Mutating an antibody against RnfH

The target is the bacterial protein RnfH: MISIIIAYSTPEKQVEIPLTVEESCTLVVAVKRSGILQQFPEINLSQAIVGIHNKRTALDAGLRDGDRIEIYRPLTMDPKQARLLRAKRGKIRRMVRGEAG

The starting antibody Fv, numbered sequentially along each chain, is: VH: DVQLQESGPSLVKPSQTLSLTCSVTGDSITSGRWSWIRKFPGNRLEYMGFVKDSGYAFYNPSLKSRISITRDTSKNQYYLDLNSVTTEDTATYYCANESFSYWGQGTLVTVSA VL: DIVLTQSPATLSVTPGNSVSLSCRASQSVDNVLHWYQQKSHESPRLLIKYAKDRVSGIPSRFSGSGSGTDFTLSINSVETEDFGMYFCQQRYSEPSTFGGGTKLEIK

Predicted starting complex, target first:
Amino acid sequence: MISIIIAYSTPEKQVEIPLTVEESCTLVVAVKRSGILQQFPEINLSQAIVGIHNKRTALDAGLRDGDRIEIYRPLTMDPKQARLLRAKRGKIRRMVRGEAG
Amino acid sequence: DVQLQESGPSLVKPSQTLSLTCSVTGDSITSGRWSWIRKFPGNRLEYMGFVKDSGYAFYNPSLKSRISITRDTSKNQYYLDLNSVTTEDTATYYCANESFSYWGQGTLVTVSA
Amino acid sequence: DIVLTQSPATLSVTPGNSVSLSCRASQSVDNVLHWYQQKSHESPRLLIKYAKDRVSGIPSRFSGSGSGTDFTLSINSVETEDFGMYFCQQRYSEPSTFGGGTKLEIK
């Protein structure tokens, strides 16, 4: 058994659900088992951006003990929007610190 | 450049243990899931299981009582042991990496008296 | 286990024509469906990952579509090198499973 966290983040809210799963569990199964999709029905996993430790991660990825799975809600995301979202997590935070205007 | 290569006997007698080695170069087996797959006569593929970077192994329930997948990280090798084989275990055996983007060349193992 | 049903079992085609191969899952696998080609005496070759994403180095005549339970591999203008077996695979949940395959052969 491994311990993980399923997190859902939007600009307005963040939620974390701790979960214990078998070591063979995939990311998608862990997300579904957590109940987060029932709690937030706007999440569509086939179109969502999902990551572990700020790296975009596939739904069939294996998990490690201590993994924090982050789900981002794309608004019918195209490749341009997905690139922007990734930039916002790292680069835009840096730019906001360096460019006050 | 990642390469996987299966090795082991090509002929095994019924009731014996089928033992294969997958040798990996170009990547470390200390990361990811490392899998075994077999292809039967008639072109049916069966996913057998994996060994994970933690040392944990998953086995297809269809094989659970007979299969063992282990590793030796110092040799960058992982292993398949299939116990109590029958002629129905005759197949080409493959090893594959996490993403299944790299497969070994395959080794035909025939189970016959 | 999630069953993948591929159809047709055999597809005969004249080179230059286009074909579509079907894979149907017994339950939704979202987009976690991959396509492989296997020629005689070769290992499986990953063609399409996540239903639609062509792997680097795979010719553009190969394309994938679908989500959920119904998936299609399309080959536009089949070439003689394309003949062989085609398999779909789900990695949505363990155990991963493969379809029974479609044999693409010359008409």

All structures and binding outcomes here are computed predictions, with no affinity measurements behind them.

Variant 1. What does heavy-chain K52→D/F58→L do to the starting design?

Prediction: It ranks far lower, and no reliable complex emerges. Heavy-chain K52 hydrogen bonds to the backbone of target E23 and L63, while heavy-chain F58 rests on target S24. Aspartate cannot donate those bonds and may be repelled by target E23, and leucine offers less surface than a ring.

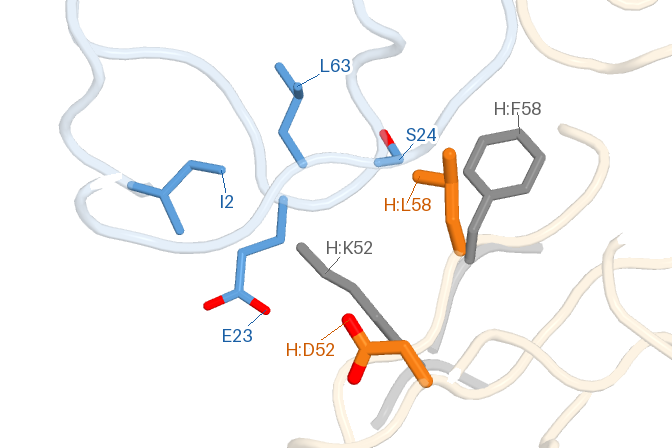
Heavy-chain K52→D/F58→L overlaid on the starting pose near target E23, S24 and L63, with old side chains gray, new ones orange and target residues blue. Throughout, dashed lines are the polar contacts of just the one model drawn; only those that persist from model to model count as bonds in the text.

Variant 2. How does the starting design take heavy-chain S31→Y/K52→S with light-chain Y92→D?

Prediction: The effect is strongly negative, leaving the pose uncertain. In the starting design, light-chain Y92 lies against target V28 and K32 and hydrogen bonds to K32. Losing that ring may hurt, as may placing a bulky tyrosine where heavy-chain S31 grazes target R64.

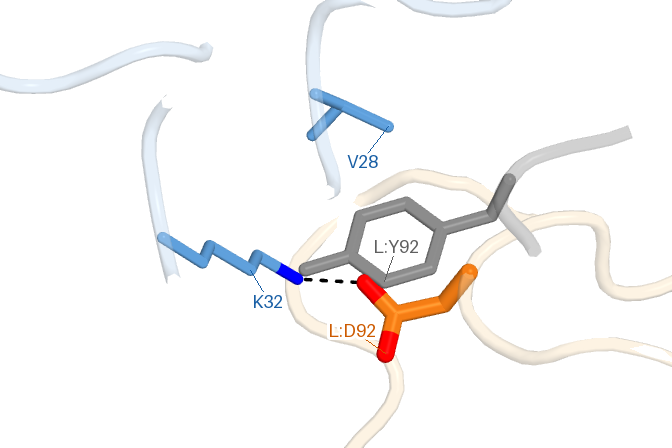
Light-chain Y92→D beside target V28 and K32.

Variant 3. What follows from light-chain V32→S/Y50→R/R91→S?

Prediction: Binding is greatly impaired, with no dependable pose. All three original residues touch target D60, light-chain Y50 adding a hydrogen bond and R91 a salt bridge. Stripping so much from around one carboxylate probably costs more than the new arginine can restore.

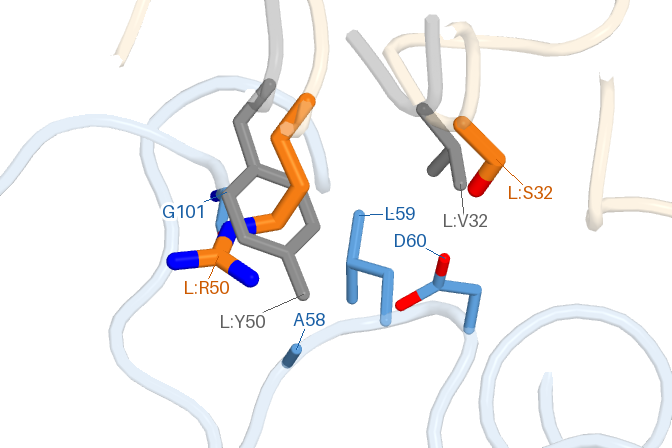
Light-chain Y50→R/V32→S near target A58, L59 and D60.

Variant 4. Is heavy-chain S54→F/E98→R helpful or harmful?

Prediction: It is very harmful, and the antibody cannot be placed reliably. Heavy-chain S54 only brushes target E23, and heavy-chain E98 only brushes target A61 and G62, so lost contacts explain little. Phenylalanine may be too bulky for its spot.

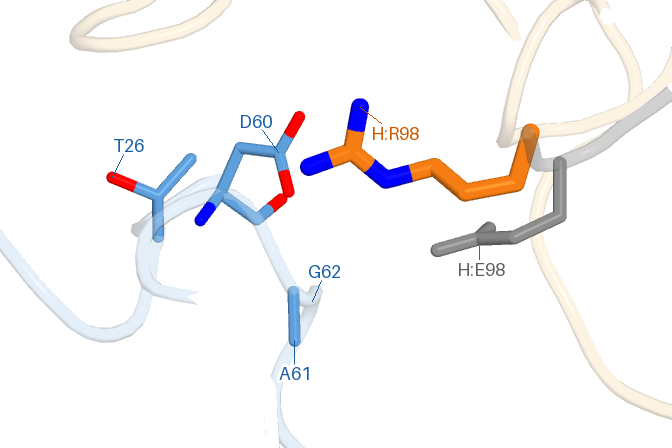
Heavy-chain E98→R overlaid on the starting pose near target D60, A61 and G62.

Variant 5. Where does light-chain D30→Y/Y50→M rank?

Prediction: It ranks higher and becomes the running best. Light-chain position 30 trades a salt bridge with target K32 for packing on target L45. Light-chain M50 settles against target L59, where tyrosine met A58 and D60, and light-chain N31 gains contact with target S46. Covering the two leucines plausibly outweighs the lost polar bonds.

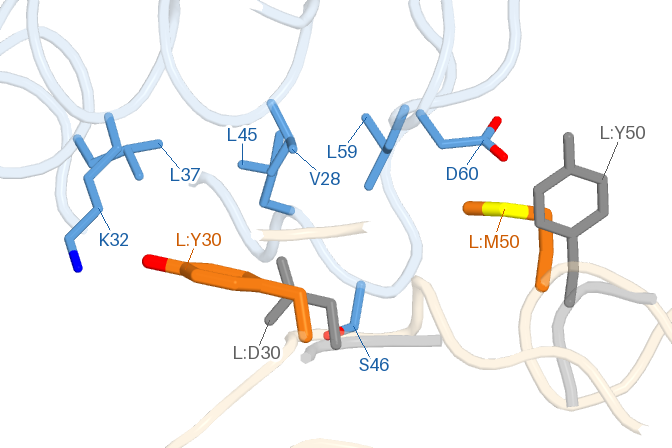
Light-chain D30→Y/Y50→M among target K32, L45, L59 and D60.

Variant 6. With those mutations kept, what does heavy-chain D53→A/Y56→Q/F58→L do?

Prediction: This is expected to be a much weaker binder, without a credible pose. Heavy-chain D53 now hardly reaches target R64, but heavy-chain Y56 covers target E23 and S24, and F58 also meets S24. Removing both rings is the likelier cause.

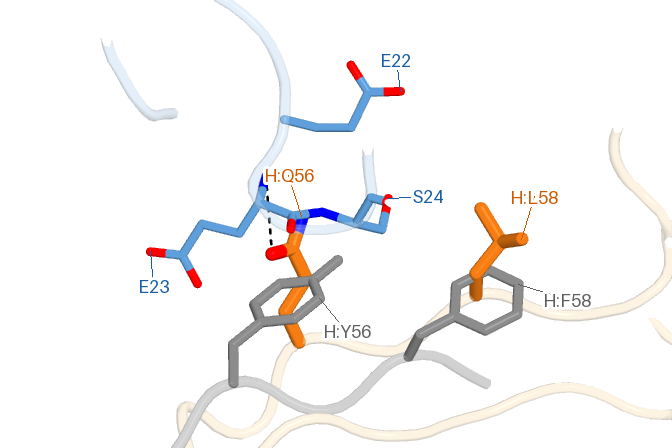
Heavy-chain Y56→Q/F58→L beside target E22, E23 and S24.

Variant 7. How does the running best fare with heavy-chain E98→L and light-chain N31→L/V32→M?

Prediction: It falls far down the ranking and loses its defined pose. Leucine cannot reproduce the hydrogen bond from light-chain N31 to the backbone of target S46. Methionine may also crowd target L59 and D60, where light-chain V32 fits. Heavy-chain E98 has little contact to lose.

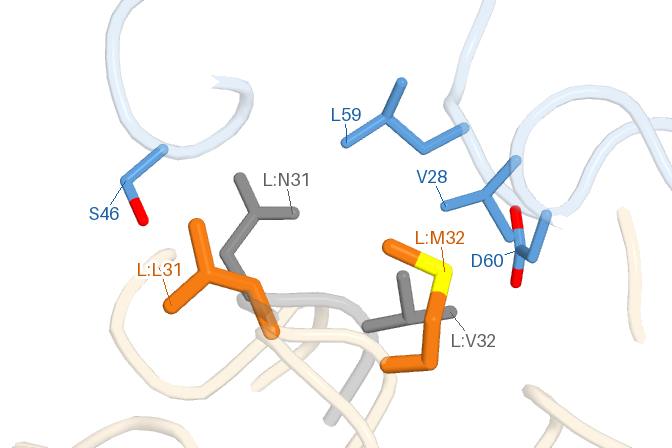
Light-chain V32→M/N31→L near target S46, L59 and D60.

Variant 8. What comes of heavy-chain Y56→R/F58→I with light-chain N31→R?

Prediction: The mutations sharply impair binding, and the arrangement of the complex is unclear. Both heavy-chain rings over target S24 disappear again, along with the light-chain asparagine that bonds to target S46. Any attraction between the new heavy-chain arginine and target E23 seems not to compensate.

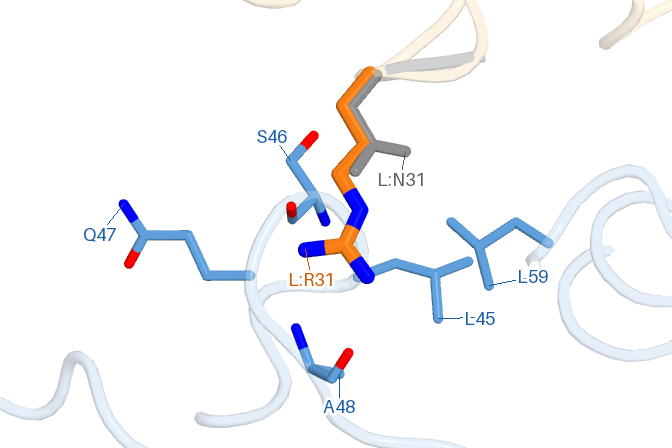
Light-chain N31→R overlaid on the running best's pose near target L45, S46 and Q47.

Variant 9. Does heavy-chain F58→W with light-chain Y30→Q improve or impair binding?

Prediction: It impairs binding. Heavy-chain W58 still sits on target S24, but light-chain Q30 scarcely touches target L45, suggesting lost hydrophobic packing. Elsewhere, light-chain Y92 loses its hydrogen bond to target K32, and heavy-chain R33 shifts its backbone bond from target D60 to S24.

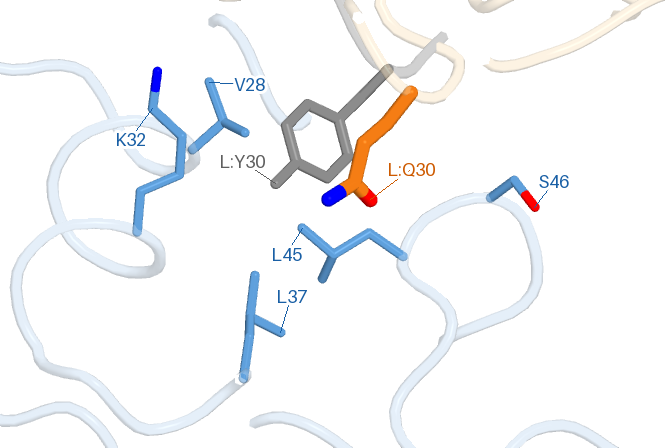
Light-chain Y30→Q near target V28, K32 and L45.

Variant 10. What is the effect of heavy-chain K52→S with light-chain V32→I/Y92→D?

Prediction: The effect is negative. Heavy-chain S52 holds no lasting contact, and heavy-chain R33 moves from the backbone of target D60 to that of S24 and C25. Light-chain I32 gains target V28, while light-chain D92 gives up V28 and forms a salt bridge with target K32. That charge pair may be a poor substitute for a ring that both packs and hydrogen bonds.

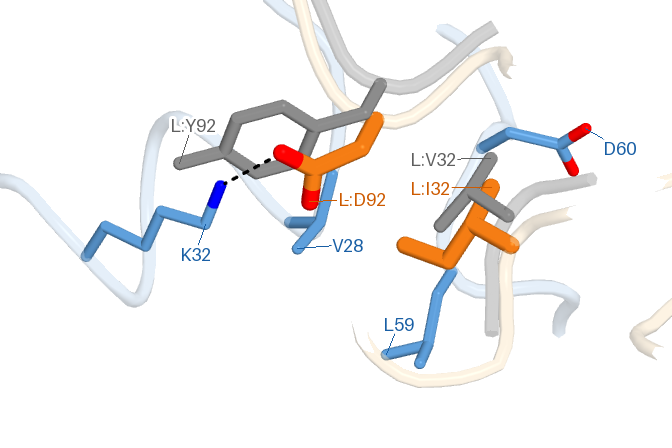
Light-chain Y92→D/V32→I near target V28, K32, L59 and D60.

Variant 11. How does heavy-chain Y56→L with light-chain Y30→R compare with the running best?

Prediction: It ranks far below it, with no trustworthy pose. The mutations remove a tyrosine from target E23 and S24 and another from target L45. Arginine may suit that leucine poorly and be repelled by nearby target K32.

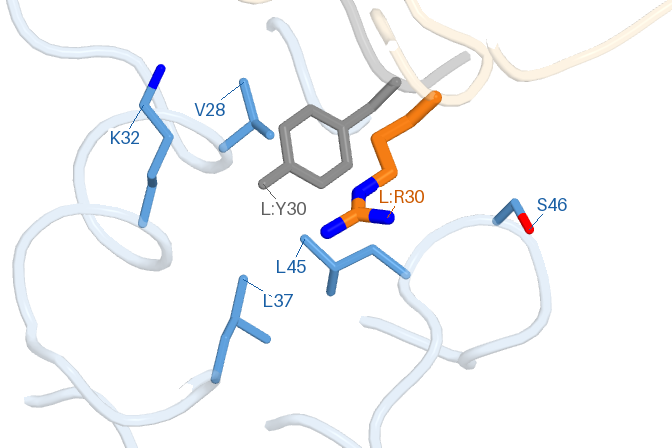
Light-chain Y30→R near target K32, L37 and L45.

Variant 12. What happens with heavy-chain R33→D and light-chain Y30→Q/V32→H?

Prediction: A far weaker binder is expected, its placement unresolved. Heavy-chain R33 hydrogen bonds to the backbone of target D60 and leans on G62, whereas aspartate is short and brings like charge toward D60. The light-chain mutations also put more polar groups by target L45 and L59, so the damage may be shared.

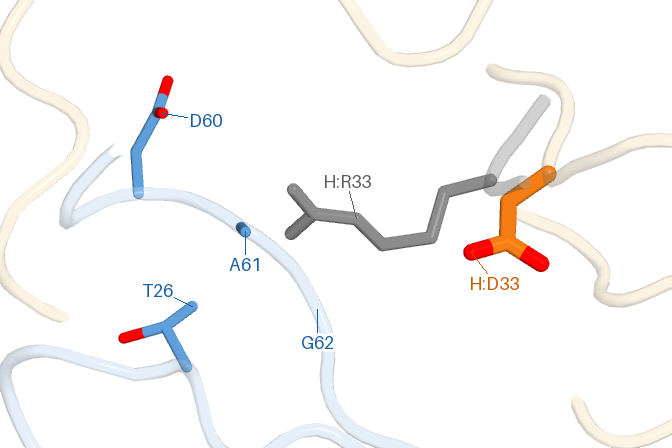
Heavy-chain R33→D overlaid on the running best's pose near target D60, A61 and G62.

Variant 13. What does heavy-chain F50→K with light-chain R91→F do?

Prediction: The pair is highly harmful and yields no convincing complex. Heavy-chain F50 no longer offers a ring to target S24, and the salt bridge from light-chain R91 to target D60 is gone. As in variant 3, that carboxylate may be left without an adequate partner.

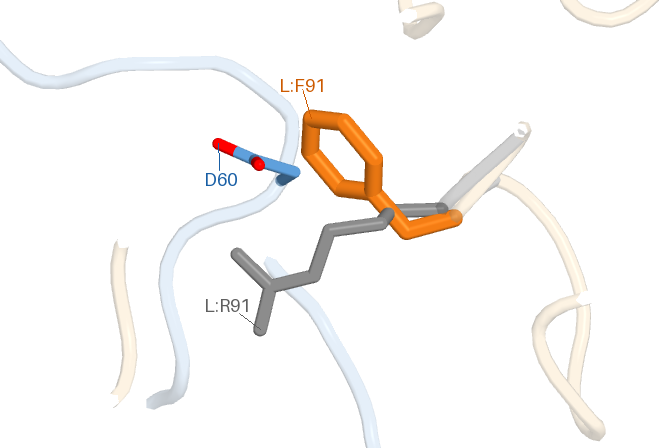
Light-chain R91→F overlaid on the running best's pose beside target D60.

Variant 14. How does heavy-chain K52→S/D53→E/E98→R fare?

Prediction: It improves binding and takes over as the running best. On the heavy chain, the longer E53 reaches target R64 to pack and form a salt bridge, and R98 hydrogen bonds to the backbone of target D60. S52 merely skims target E23, but R33 switches from D60 to the E23 backbone that K52 used to bind. Light-chain E94 also gains contact with target S24. Since K52→S and E98→R both appear in lower-ranked variants, their value seems to depend on the accompanying mutations.

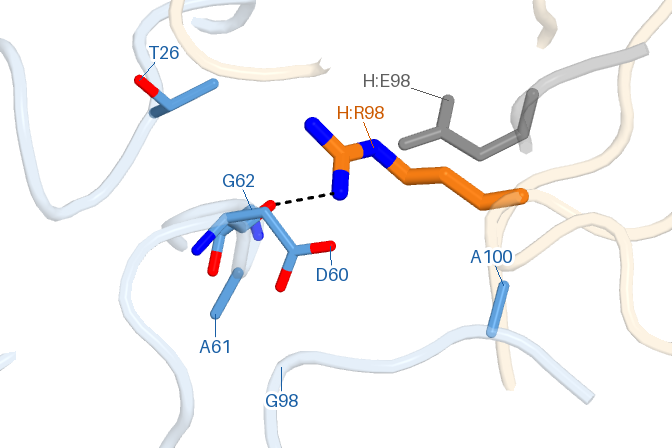
Heavy-chain E98→R near target D60, A61 and G62.

Variant 15. Building on that design, what does light-chain V29→I/Y30→L bring?

Prediction: The effect is positive, making this the new running best. Light-chain L30 keeps the packing on target L45 but drops tyrosine's contact with target V28. Light-chain position 29 has no persistent target contact before or after. The contacts do not explain the gain, though isoleucine might support the loop from within.

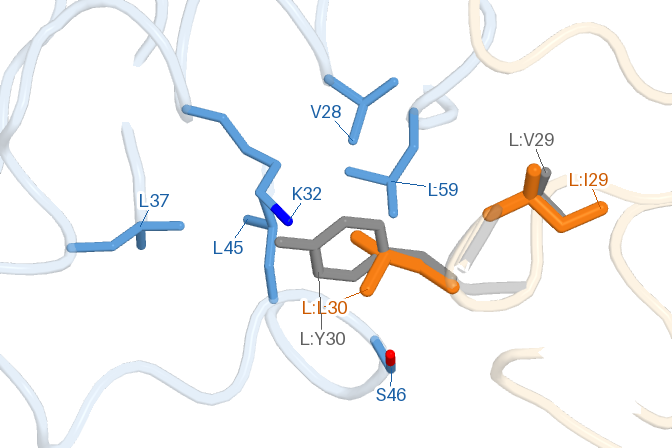
Light-chain Y30→L/V29→I near target V28, K32 and L45.

Variant 16. Where does heavy-chain S31→T/Y56→P rank against it?

Prediction: It ranks much lower. Heavy-chain P56 only grazes target E23, where tyrosine covered E23 and S24. Heavy-chain position 31 loses its faint touch on target R64, and heavy-chain R33 its bond to the backbone of target L63. The missing ring is a likely cause, and proline may also distort the loop.

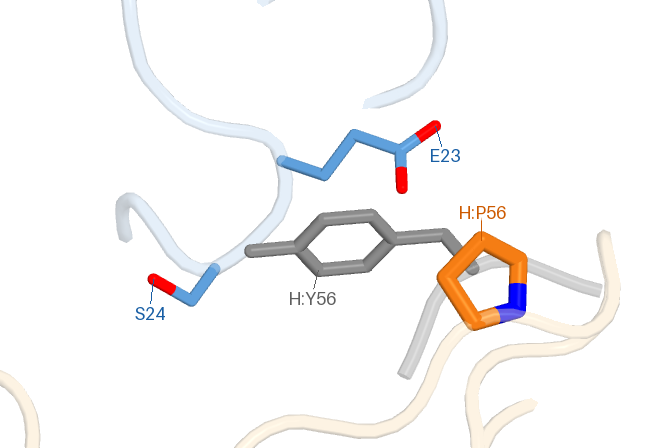
Heavy-chain Y56→P beside target E23 and S24.

Variant 17. What if heavy-chain R98→E and light-chain L30→D restore two starting residues?

Prediction: The result is an expected weaker binder. Heavy-chain E98 loses the bond to the backbone of target D60, and light-chain D30 leaves target L45 for its old salt bridge with K32. Nearby contacts reshuffle, with heavy-chain S54 losing its bond to target E23 and light-chain V32 moving from target L59 to V28. The regained salt bridge apparently cannot cover the losses.

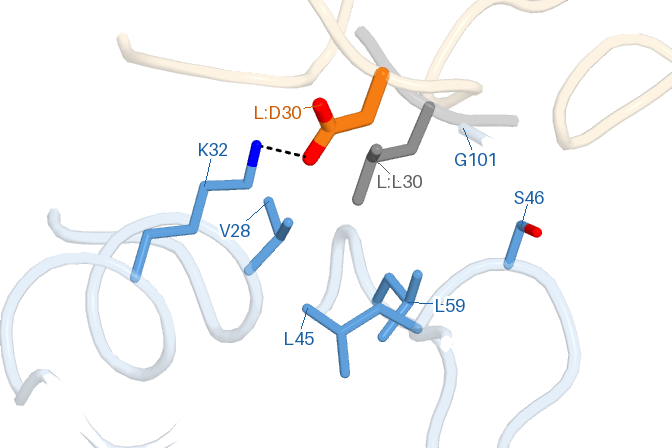
Light-chain L30→D near target K32 and L45.

Variant 18. What is the effect of heavy-chain E53→R with light-chain V32→K/M50→Y?

Prediction: It is severely negative, and no pose can be trusted. Heavy-chain R53 would face target R64 with like charge, replacing a salt bridge. Light-chain V32 and M50 both pack on target L59, a surface that lysine in particular probably suits poorly.

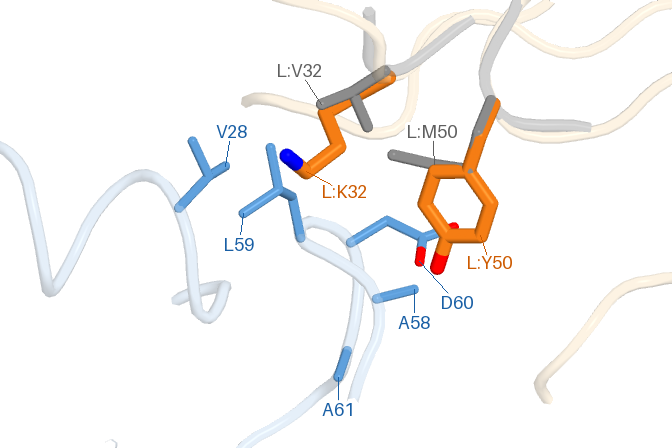
Light-chain V32→K/M50→Y overlaid on the running best's pose near target L59 and D60.

The best design overall is variant 15, which ranks far above the start and has a confidently modelled interface. It carries heavy-chain K52→S/D53→E/E98→R and light-chain V29→I/D30→L/Y50→M.

Its sequence is: VH: DVQLQESGPSLVKPSQTLSLTCSVTGDSITSGRWSWIRKFPGNRLEYMGFVSESGYAFYNPSLKSRISITRDTSKNQYYLDLNSVTTEDTATYYCANRSFSYWGQGTLVTVSA VL: DIVLTQSPATLSVTPGNSVSLSCRASQSILNVLHWYQQKSHESPRLLIKMAKDRVSGIPSRFSGSGSGTDFTLSINSVETEDFGMYFCQQRYSEPSTFGGGTKLEIK

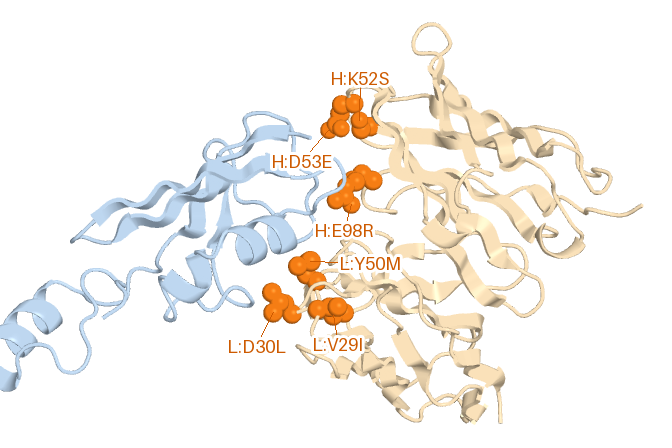
The whole final complex, with the target pale blue, the antibody pale orange and side chains that differ from the start as orange spheres.

No mutation is tested alone, so advice on single positions is inferred. The predictions favor surrounding target D60 with hydrogen-bond donors: light-chain R91 and H34 at its side chain and heavy-chain R98 at its backbone. They also favor heavy-chain R33 reaching the target backbone at E23 and L63, a small polar heavy-chain S54 by target E23, and a glutamate at heavy-chain 53 long enough to pair with target R64.

Around target S24, the predictions favor aromatic rings at heavy-chain 50, 56 and 58. On the light chain, they favor hydrophobic side chains at 30 for target L45 and at 32 and 50 for target L59, with Y92 covering target V28 and V29 and bonding to K32. They argue against removing those rings or the salt bridge to target D60, putting charged or polar groups against the two leucines, and trading packing for a salt bridge with target K32.